Biochemist: The target is a WYL domain-containing protein from Bacteroidota: AWDGTPFDEYYNNLIGVTKTEKDPVHKVVLQIDPRHAPYVLTKPLHHSQEILKEDEEGTIVSIEVILNFELEREILGFGEHMKVLSPKSLAKKIALRLANAVQGYE

The starting antibody Fv is: VH: EVQLVESGGGLVQPGGSLRLSCAASGFTSRGYNIHWVRQAPGKGLEWVASIFTSTGGTSYADSVKGRFTISADTSKNTAYLQMNSLRAEDTAVYYCARLGFRDKDEDVPILAFAYWGQGTLVTVSS VL: DIQMTQSPSSLSASVGDRVTITCRASQSIDEFLAWYQQKPGKAPKLLIYSVDNLASGVPSRFSGSRSGTDFTLTISSLQPEDFATYYCQQSKSSPYTFGQGTKVEIK

Predicted structure:
């Protein structure tokens, strides 16, 4: 049963709709190359997105979300143009998925 | 050379107001974040307020909510802390700070205050 | 709010001693933990960011470590210039809280 939490608060820290009740919110830090940064800045990944740094090497943003499959799909959709800087657990998971994906094309 | 310089401190009576400024220079990119941290005489550090200029998002310590307002003028590379309804316990040195940049040899983000101003003293006393 | 509990509040040690300062977060903060040094009359100086990364210009005798929500700053061989107060801080979420500080005195 719904616990009285307003709908927007329940999904506040998600990308997509996949959530378990014990999913902690993480600060996810992403680096996007200069050519692709405008797309992410124009259409934020999540309403919590903030720019941390912008220079000629790219843009670093943060979002505050739970770690779920939909987040991973969004990141992977940018391929080599988006890099997870933190948390390290997400970075390692993305790296593993990319390595496994390459095996399918060899 | 990167610098943060605070100004606007001084003596003010309880219930009064004061506006602090934090001027930034030497940064290679726009200032996307500015933070205020204070330190009462003989006490530890206390985070006060933050602004992220990409969204205008602000956050405040509970001890100052409703009384202090952080703002920024990105065209002047300057942030402000408007302090209203000042109390004796607001007496402190006020520092502005900014998150650090990534070292060239590291992919680890610096989500910590790498840049600090010299501080400006605010004294709230009758 | 995330509380950062720092210990000890002060310590006294001799040049060459190994000094440890601990900081406990009241909940998970991932790797968003920094250490600062502050000398009397000066602004704080960043020593360590993201648990164990030395800031530019910080001597290698400083190191950081983590076990769960417990974080440690270590000075492997205390030097006279290390007389200062040390603070931990979490930067995961606002309020971006500091520990209460540890004053290190050199005998």
């Amino acid at each position: 049963a719904w616990d009285g939490t307003p709908f927007d608060e329940y999904y506040n820290n998600l990308i997509g709709v996949t959530k378990t009740e014990k999913d902690p919110v993480h600060k996810v830090v992403l680096q996007i190359d200069p050519r692709h940064a405008p797309y992410v800045l124009t259409k934020p990944l999540h309403h919590s997105q903030e720019i941390l740094k912008e220079d000629e090497e790219g843009t670093i943003v943060s979002i505050e979300v739970i770690l779920n499959f939909e987040l991973e799909r969004e990141i992977l959709g940018f391929g080599e143009h988006m890099k997870v800087l933190s948390p390290k657990s997400l970075a390692k998971k993305i790296a593993l998925r990319l390595a496994n994906a390459v095996q399918g094309y060899e | 050379e990167v610098q943060l310089v605070e100004s606007g401190g001084g003596l003010v009576q309880p219930g009064g107001s004061l506006r602090l400024s934090c001027a930034a220079s030497g940064f290679t990119s726009r200032g996307y974040n500015i933070h205020w941290v204070r330190q009462a005489p003989g006490k530890g550090l206390e985070w006060v307020a933050s602004i992220f200029t990409s969204t205008g998002g602000t956050s405040y310590a509970d001890s100052v909510k409703g009384r202090f307002t952080i703002s920024a003028d990105t065209s002047k590379n300057t942030a402000y802390l408007q302090m209203n309804s000042l109390r004796a316990e607001d007496t402190a040195v006020y520092y502005c700070a900014r998150l650090g940049f990534r070292d060239k040899d590291e992919d680890v983000p610096i989500l910590a205050f790498a840049y600090w101003g010299q501080g400006t003293l605010v004294t709230v006393s009758s | 709010d995330i509380q950062m509990t720092q210990s000890p509040s002060s310590l006294s040690a001799s040049v060459g001693d190994r000094v440890t300062i601990t900081c406990r977060a009241s909940q998970s903060i991932d790797e968003f933990l920094a250490w600062y040094q502050q000398k009397p009359g000066k602004a704080p100086k960043l020593l360590i960011y993201s648990v164990d990364n030395l800031a530019s210009g910080v001597p290698s005798r400083f190191s950081g470590s983590r076990s769960g929500t417990d974080f440690t700053l270590t000075i492997s061989s205390l030097q006279p210039e290390d007389f200062a107060t040390y603070y931990c801080q979490q930067s995961k979420s606002s309020p971006y809280t500091f520990g209460q500080g540890t004053k290190v005195e050199i005998k």

Where is the site?

Structural biologist: Mostly on strands, around His26 to Val29, Glu50 to Asp55, and Leu85 through helical Lys88. Antibody residues carry HC or LC, for heavy or light chain; unlabelled residues are the target's. Numbering is sequential along each chain. Every structure and effect on binding here is computed, not measured.

Biochemist: What about HC aspartate 107 to glycine with LC asparagine 53 to aspartate?

Structural biologist: HC Asp107 forms a salt bridge with Lys83; LC Asn53 has no stable contact. This variant is expected to hurt, so the parent sequence stays. HC Gly107 only grazes Lys53, and the lost bridge may be the cost.

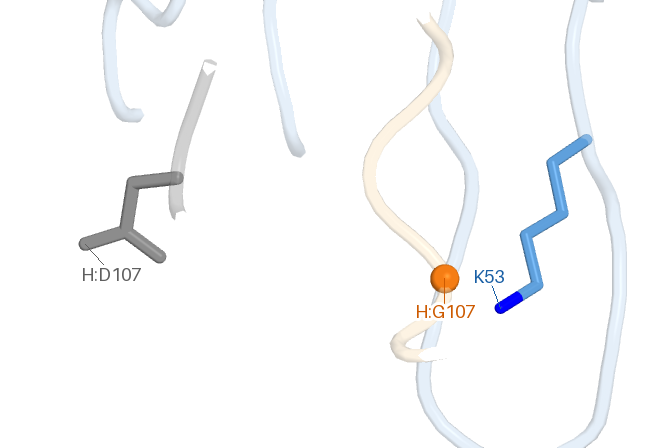
HC aspartate 107 to glycine near Lys53, with old side chains gray, new orange and target blue. Here and below, any dashes link polar atoms that lie close in one sampled model; the text follows the consensus of the predictions, so the two can differ.

Biochemist: And HC asparagine 33 to tryptophan, HC threonine 55 to lysine, LC glutamate 31 to aspartate and LC lysine 92 to asparagine?

Structural biologist: HC Asn33 grazes Leu52. Hydrogen bonds join HC Thr55 to Glu50, LC Glu31 to Ser86 and Lys88, and LC Lys92 to Val25 and Lys27. The set is expected to help and becomes the parent sequence.

In a shifted pose, HC Trp33 packs against Glu50 and Leu52 and hydrogen-bonds to Ile51's backbone, while HC Lys55 pairs with Glu54. LC Asp31 retains Lys88; LC Asn92 merely brushes Lys27. The broad indole and new charge pair plausibly contribute, though neither is isolated.

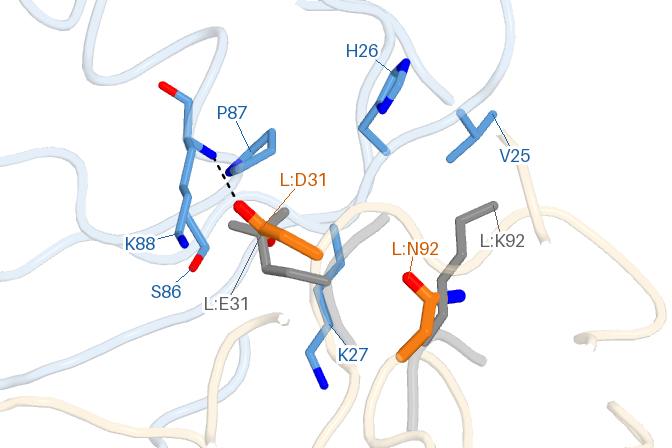
LC glutamate 31 to aspartate and LC lysine 92 to asparagine, near Lys27 and Lys88.

Biochemist: HC arginine 30 to histidine, HC tryptophan 33 to asparagine, HC arginine 102 to glutamate and HC leucine 111 to tyrosine?

Structural biologist: The arginines engage Glu54 and Lys53, respectively; the others touch Leu52. This is expected to hurt badly. The pose moves, and HC Tyr111 hydrogen-bonds to Ser62, but the other three largely disengage, probably outweighing that gain.

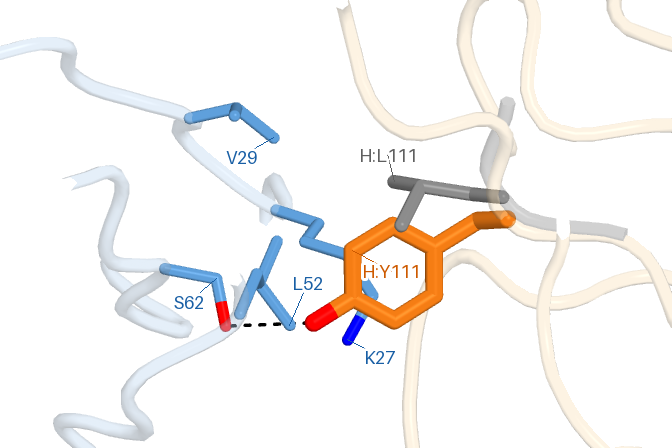
HC leucine 111 to tyrosine, with Lys27, Val29, Leu52 and Ser62.

Biochemist: HC proline 109 to leucine, LC aspartate 31 to serine, LC aspartate 52 to threonine and LC asparagine 53 to aspartate?

Structural biologist: The proline rests on Leu85; the LC trio surrounds Lys88. These edits are expected to hurt greatly, leaving no reliable pose. Removing two existing carboxylates around that lysine may matter.

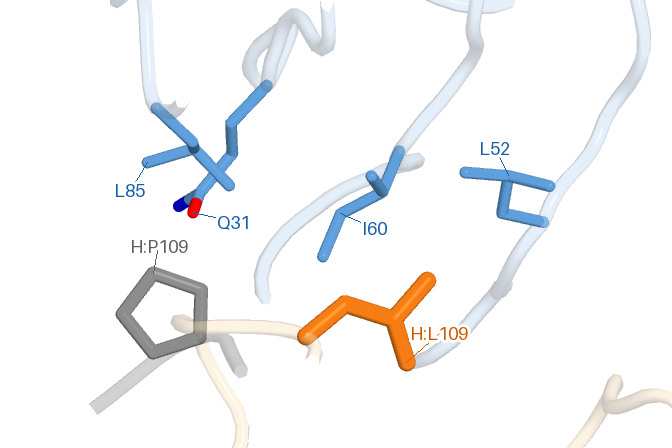
HC proline 109 to leucine, near Ile60 and Leu85.

Biochemist: HC serine 29 to threonine, HC aspartate 107 to glutamate, LC aspartate 31 to leucine and LC tyrosine 96 to arginine?

Structural biologist: HC Asp107 pairs with Lys83, LC Asp31 meets Pro87 and Lys88, and the others make glancing contact. The variant is expected to hurt severely. Its placement is uncertain, but an arginine near Lys27 could be repelled.

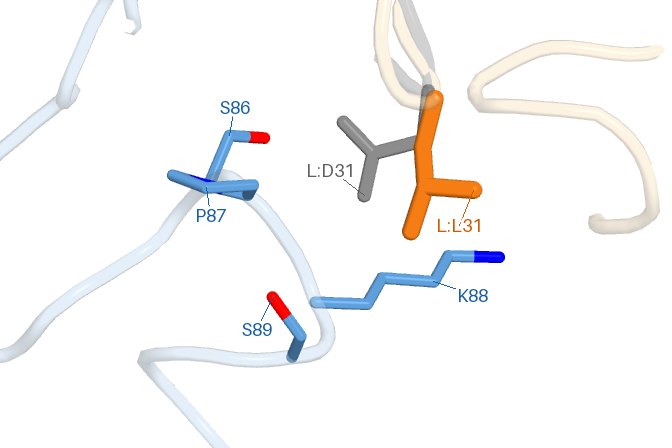
LC aspartate 31 to leucine, beside Pro87 and Lys88.

Biochemist: How about HC phenylalanine 52 to isoleucine with LC aspartate 31 to threonine?

Structural biologist: The ring lies along Ile51 to Glu54; the aspartate holds Lys88. The pair is expected to hurt sharply, with no trustworthy pose. Lost acidity beside Lys88 is again a suspect.

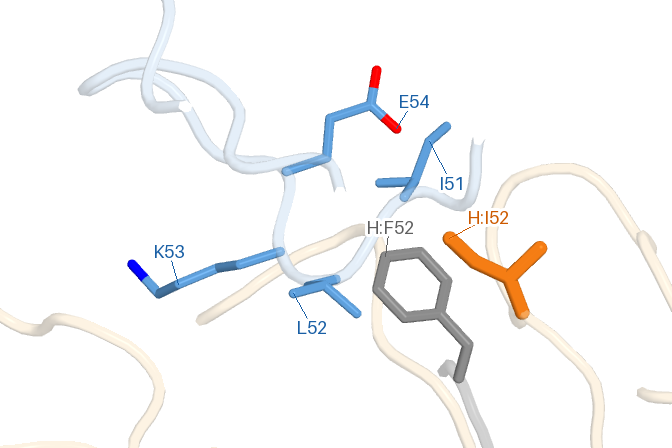
HC phenylalanine 52 to isoleucine, alongside Ile51 through Glu54.

Biochemist: HC tyrosine 32 to glycine, HC serine 54 to threonine, HC aspartate 103 to serine and LC phenylalanine 32 to valine?

Structural biologist: HC Ser54 hydrogen-bonds to Glu54, LC Phe32 covers Lys27, Val29 and Ser86, and the others hardly engage. This is expected to hurt considerably. No clear pose emerges; valine may be too small to cover that patch.

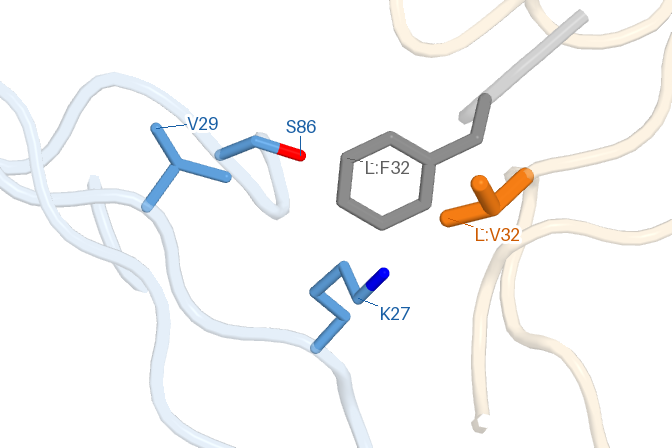
LC phenylalanine 32 to valine, with Lys27, Val29 and Ser86.

Biochemist: HC lysine 55 to leucine with LC asparagine 92 to serine?

Structural biologist: The lysine touches Ile51 and pairs with Glu54; the asparagine brushes Lys27. Together they are expected to hurt. Leucine keeps the packing without the salt bridge, and some LC contacts with Lys88 disappear; either could explain it.

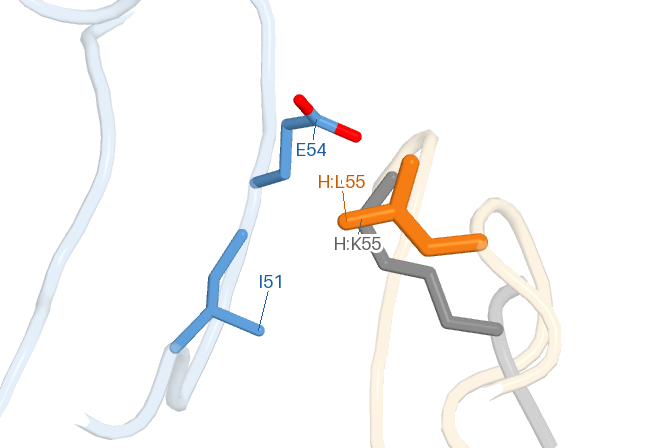
HC lysine 55 to leucine, near Ile51 and Glu54.

Biochemist: HC phenylalanine 52 to tyrosine with HC arginine 102 to aspartate?

Structural biologist: The ring spans Ile51 to Glu54, and the arginine's backbone hydrogen-bonds to Lys53. This is expected to hurt. HC Tyr52 hydrogen-bonds to Glu54 but covers less strand; HC Asp102 disengages, perhaps repelled by nearby target acids.

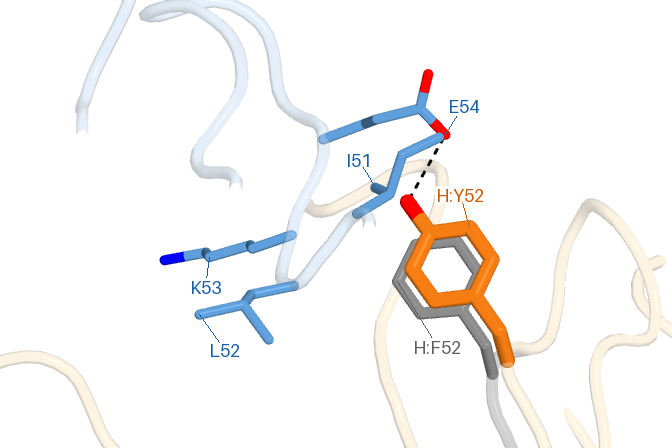
HC phenylalanine 52 to tyrosine, alongside Ile51 through Glu54.

Biochemist: HC serine 29 to valine with HC glycine 57 to threonine?

Structural biologist: The serine skims Lys53 to Asp55; the glycine has no lasting contact. The pair is expected to help and is carried forward. Neither new residue engages steadily, so any effect seems indirect: HC Tyr32 gains Lys53 and Asp55, although other contacts lapse.

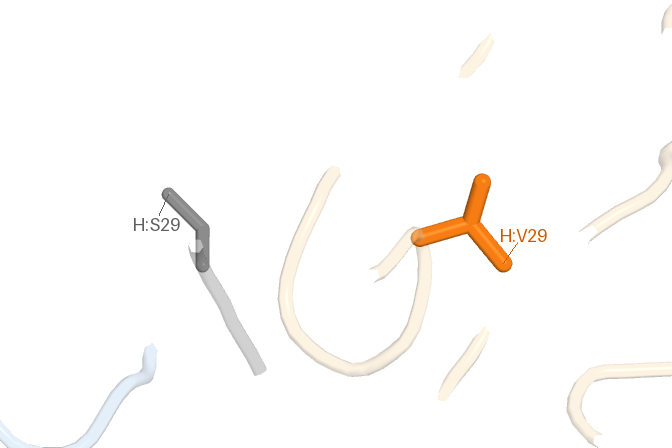
HC serine 29 to valine, with no target residue close enough to draw.

Biochemist: HC tyrosine 32 to phenylalanine with HC phenylalanine 52 to glycine?

Structural biologist: HC Tyr32 contacts Lys53 and Asp55; HC Phe52 contacts Ile51 and Glu54. This is expected to help, and both edits stay. HC Phe32 keeps only Lys53 and HC Gly52 disengages, but HC Ser54 now meets Ile51 and Glu54. Removing bulk may let that loop settle closer.

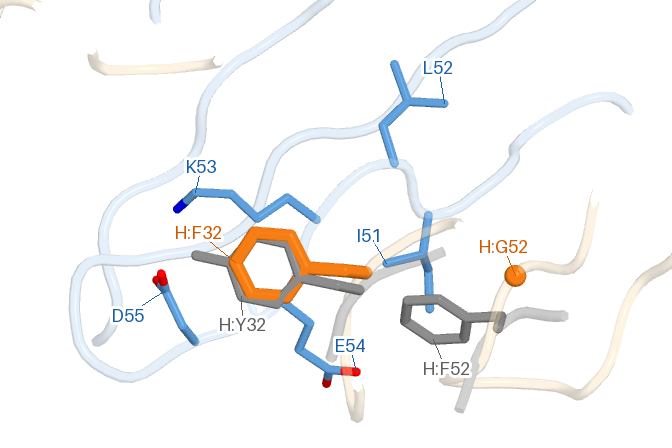
HC tyrosine 32 to phenylalanine and HC phenylalanine 52 to glycine, along Ile51 through Asp55.

Biochemist: HC glycine 31 to phenylalanine, HC phenylalanine 32 to serine, HC tryptophan 33 to methionine and HC phenylalanine 101 to glutamate?

Structural biologist: The glycine shares a backbone hydrogen bond with Glu54; the rings collectively cover Leu52, Lys53 and Ile60. Replacing them is expected to hurt greatly. The pose is unresolved, plausibly because so much aromatic packing goes.

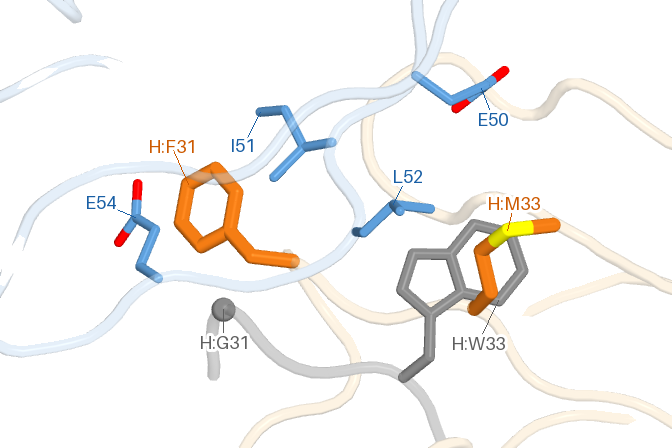
HC tryptophan 33 to methionine and HC glycine 31 to phenylalanine, near Leu52 and Glu54.

Biochemist: HC aspartate 107 to asparagine, HC leucine 111 to alanine, LC serine 50 to isoleucine and LC asparagine 92 to leucine?

Structural biologist: HC Leu111 rests against Val29, LC Ser50's backbone hydrogen-bonds to Lys88, and the others scarcely touch. This is expected to hurt badly. Without a dependable pose, lost packing and crowding near Lys88 remain guesses.

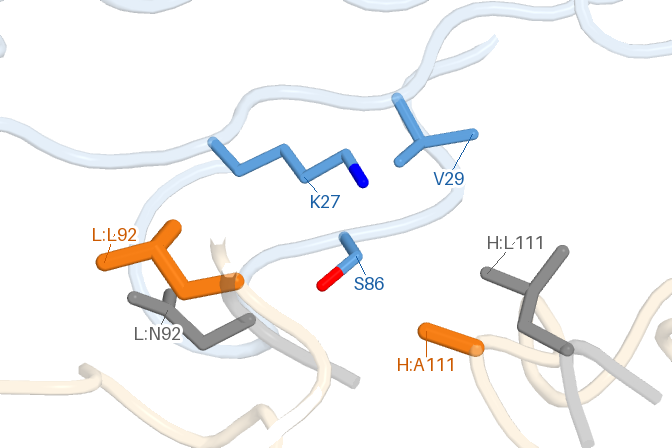
LC asparagine 92 to leucine and HC leucine 111 to alanine, near Lys27 and Val29.

Biochemist: HC glycine 52 to phenylalanine with LC asparagine 53 to aspartate?

Structural biologist: The glycine lacks stable contacts; the asparagine hydrogen-bonds to Lys88. The combination is expected to hurt. LC Asp53 gains a salt bridge there, but the ring takes over Ile51 and Glu54 from HC Ser54, again suggesting obstruction.

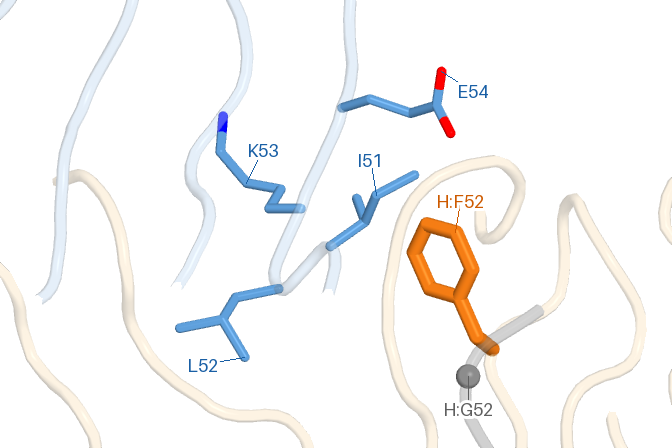
HC glycine 52 to phenylalanine, alongside Ile51 through Glu54.

Biochemist: HC glycine 31 to tyrosine, HC tryptophan 33 to phenylalanine, LC serine 50 to glutamate and LC aspartate 52 to tryptophan?

Structural biologist: The HC pair hydrogen-bonds to the Glu54 and Ile51 backbones; the LC pair holds Lys88. This is expected to hurt severely, with no credible pose. Losing the indole's hydrogen-bond donor and a Lys88 salt bridge could contribute.

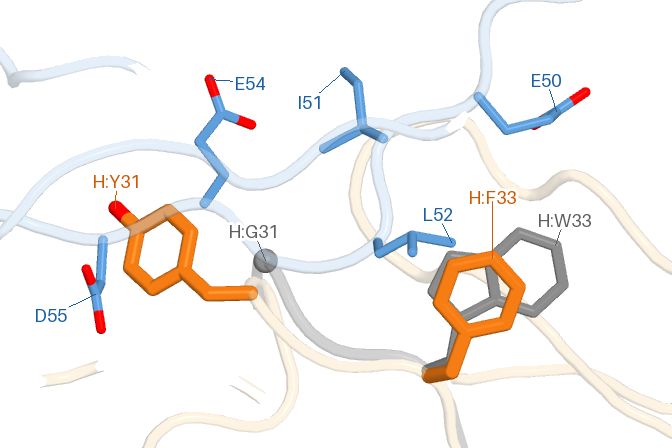
HC tryptophan 33 to phenylalanine and HC glycine 31 to tyrosine, near Ile51 and Glu54.

Biochemist: HC glycine 31 to serine, HC phenylalanine 101 to histidine, HC aspartate 107 to threonine and LC phenylalanine 32 to tyrosine?

Structural biologist: In order, they meet Glu54, the Leu52 patch, Lys83 faintly, and the Val29 patch. The variant is expected to hurt substantially. LC Tyr32 gains hydrogen bonds to Lys27 and Ser86 but leaves Val29, HC His101 disengages, and HC Ser31 loses the backbone bond. New polar contacts apparently cannot compensate.

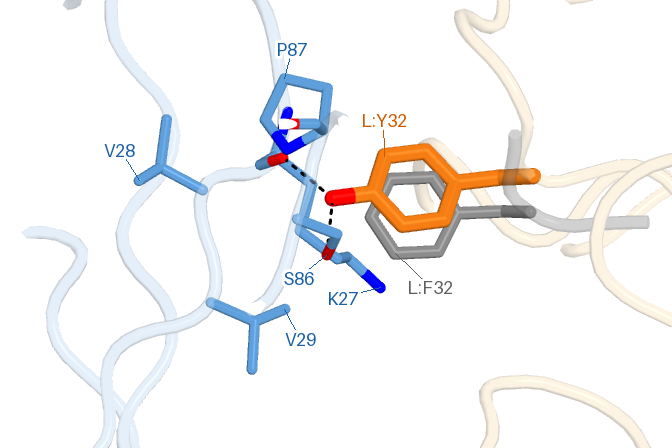
LC phenylalanine 32 to tyrosine, with Lys27, Val29 and Ser86.

Biochemist: HC phenylalanine 32 to tyrosine, HC glutamate 106 to serine, HC valine 108 to lysine and LC asparagine 53 to aspartate?

Structural biologist: Only HC Phe32 and LC Asn53 engage steadily, at Lys53 and Lys88. These edits are expected to help and are kept. HC Tyr32 hydrogen-bonds to Asp55 and LC Asp53 forms a salt bridge with Lys88, while the others remain unengaged. Both bonds may contribute, though LC Asp53 also appears in losing variants.

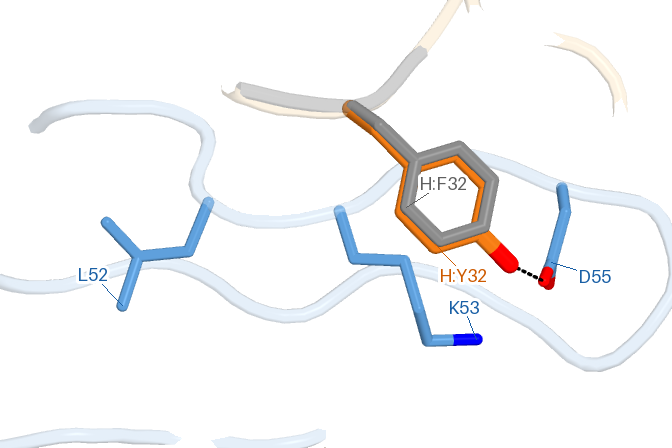
HC phenylalanine 32 to tyrosine, with Leu52, Lys53 and Asp55.

Biochemist: Which design comes out best?

Structural biologist: That one, predicted to bind far better than the start: VH: EVQLVESGGGLVQPGGSLRLSCAASGFTVRGYWIHWVRQAPGKGLEWVASIGTSKGTTSYADSVKGRFTISADTSKNTAYLQMNSLRAEDTAVYYCARLGFRDKDSDKPILAFAYWGQGTLVTVSS VL: DIQMTQSPSSLSASVGDRVTITCRASQSIDDFLAWYQQKPGKAPKLLIYSVDDLASGVPSRFSGSRSGTDFTLTISSLQPEDFATYYCQQSNSSPYTFGQGTKVEIK

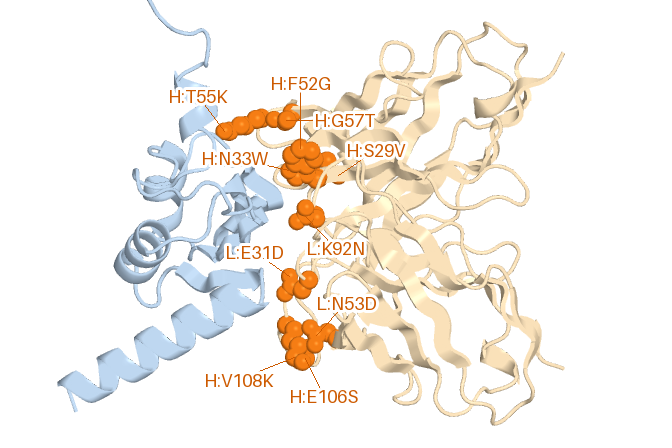
The final complex, target pale blue and binder pale orange, with changed side chains as orange spheres.

Biochemist: What does this target want?

Structural biologist: The predictions favor aromatics along Ile51 to Asp55, namely HC Tyr32, HC Trp33 and HC Phe101, beside small residues: HC Gly31, HC Gly52 and HC Ser54. They favor nonpolar cover from LC Phe32 and HC Leu111 on Val29 and HC Pro109 on Leu85, plus LC Asp31, LC Asp52 and LC Asp53 around positive Lys88. They argue against shrinking those aromatics, crowding the glycines or stripping those acids, although with edits always grouped, each position's role remains an inference.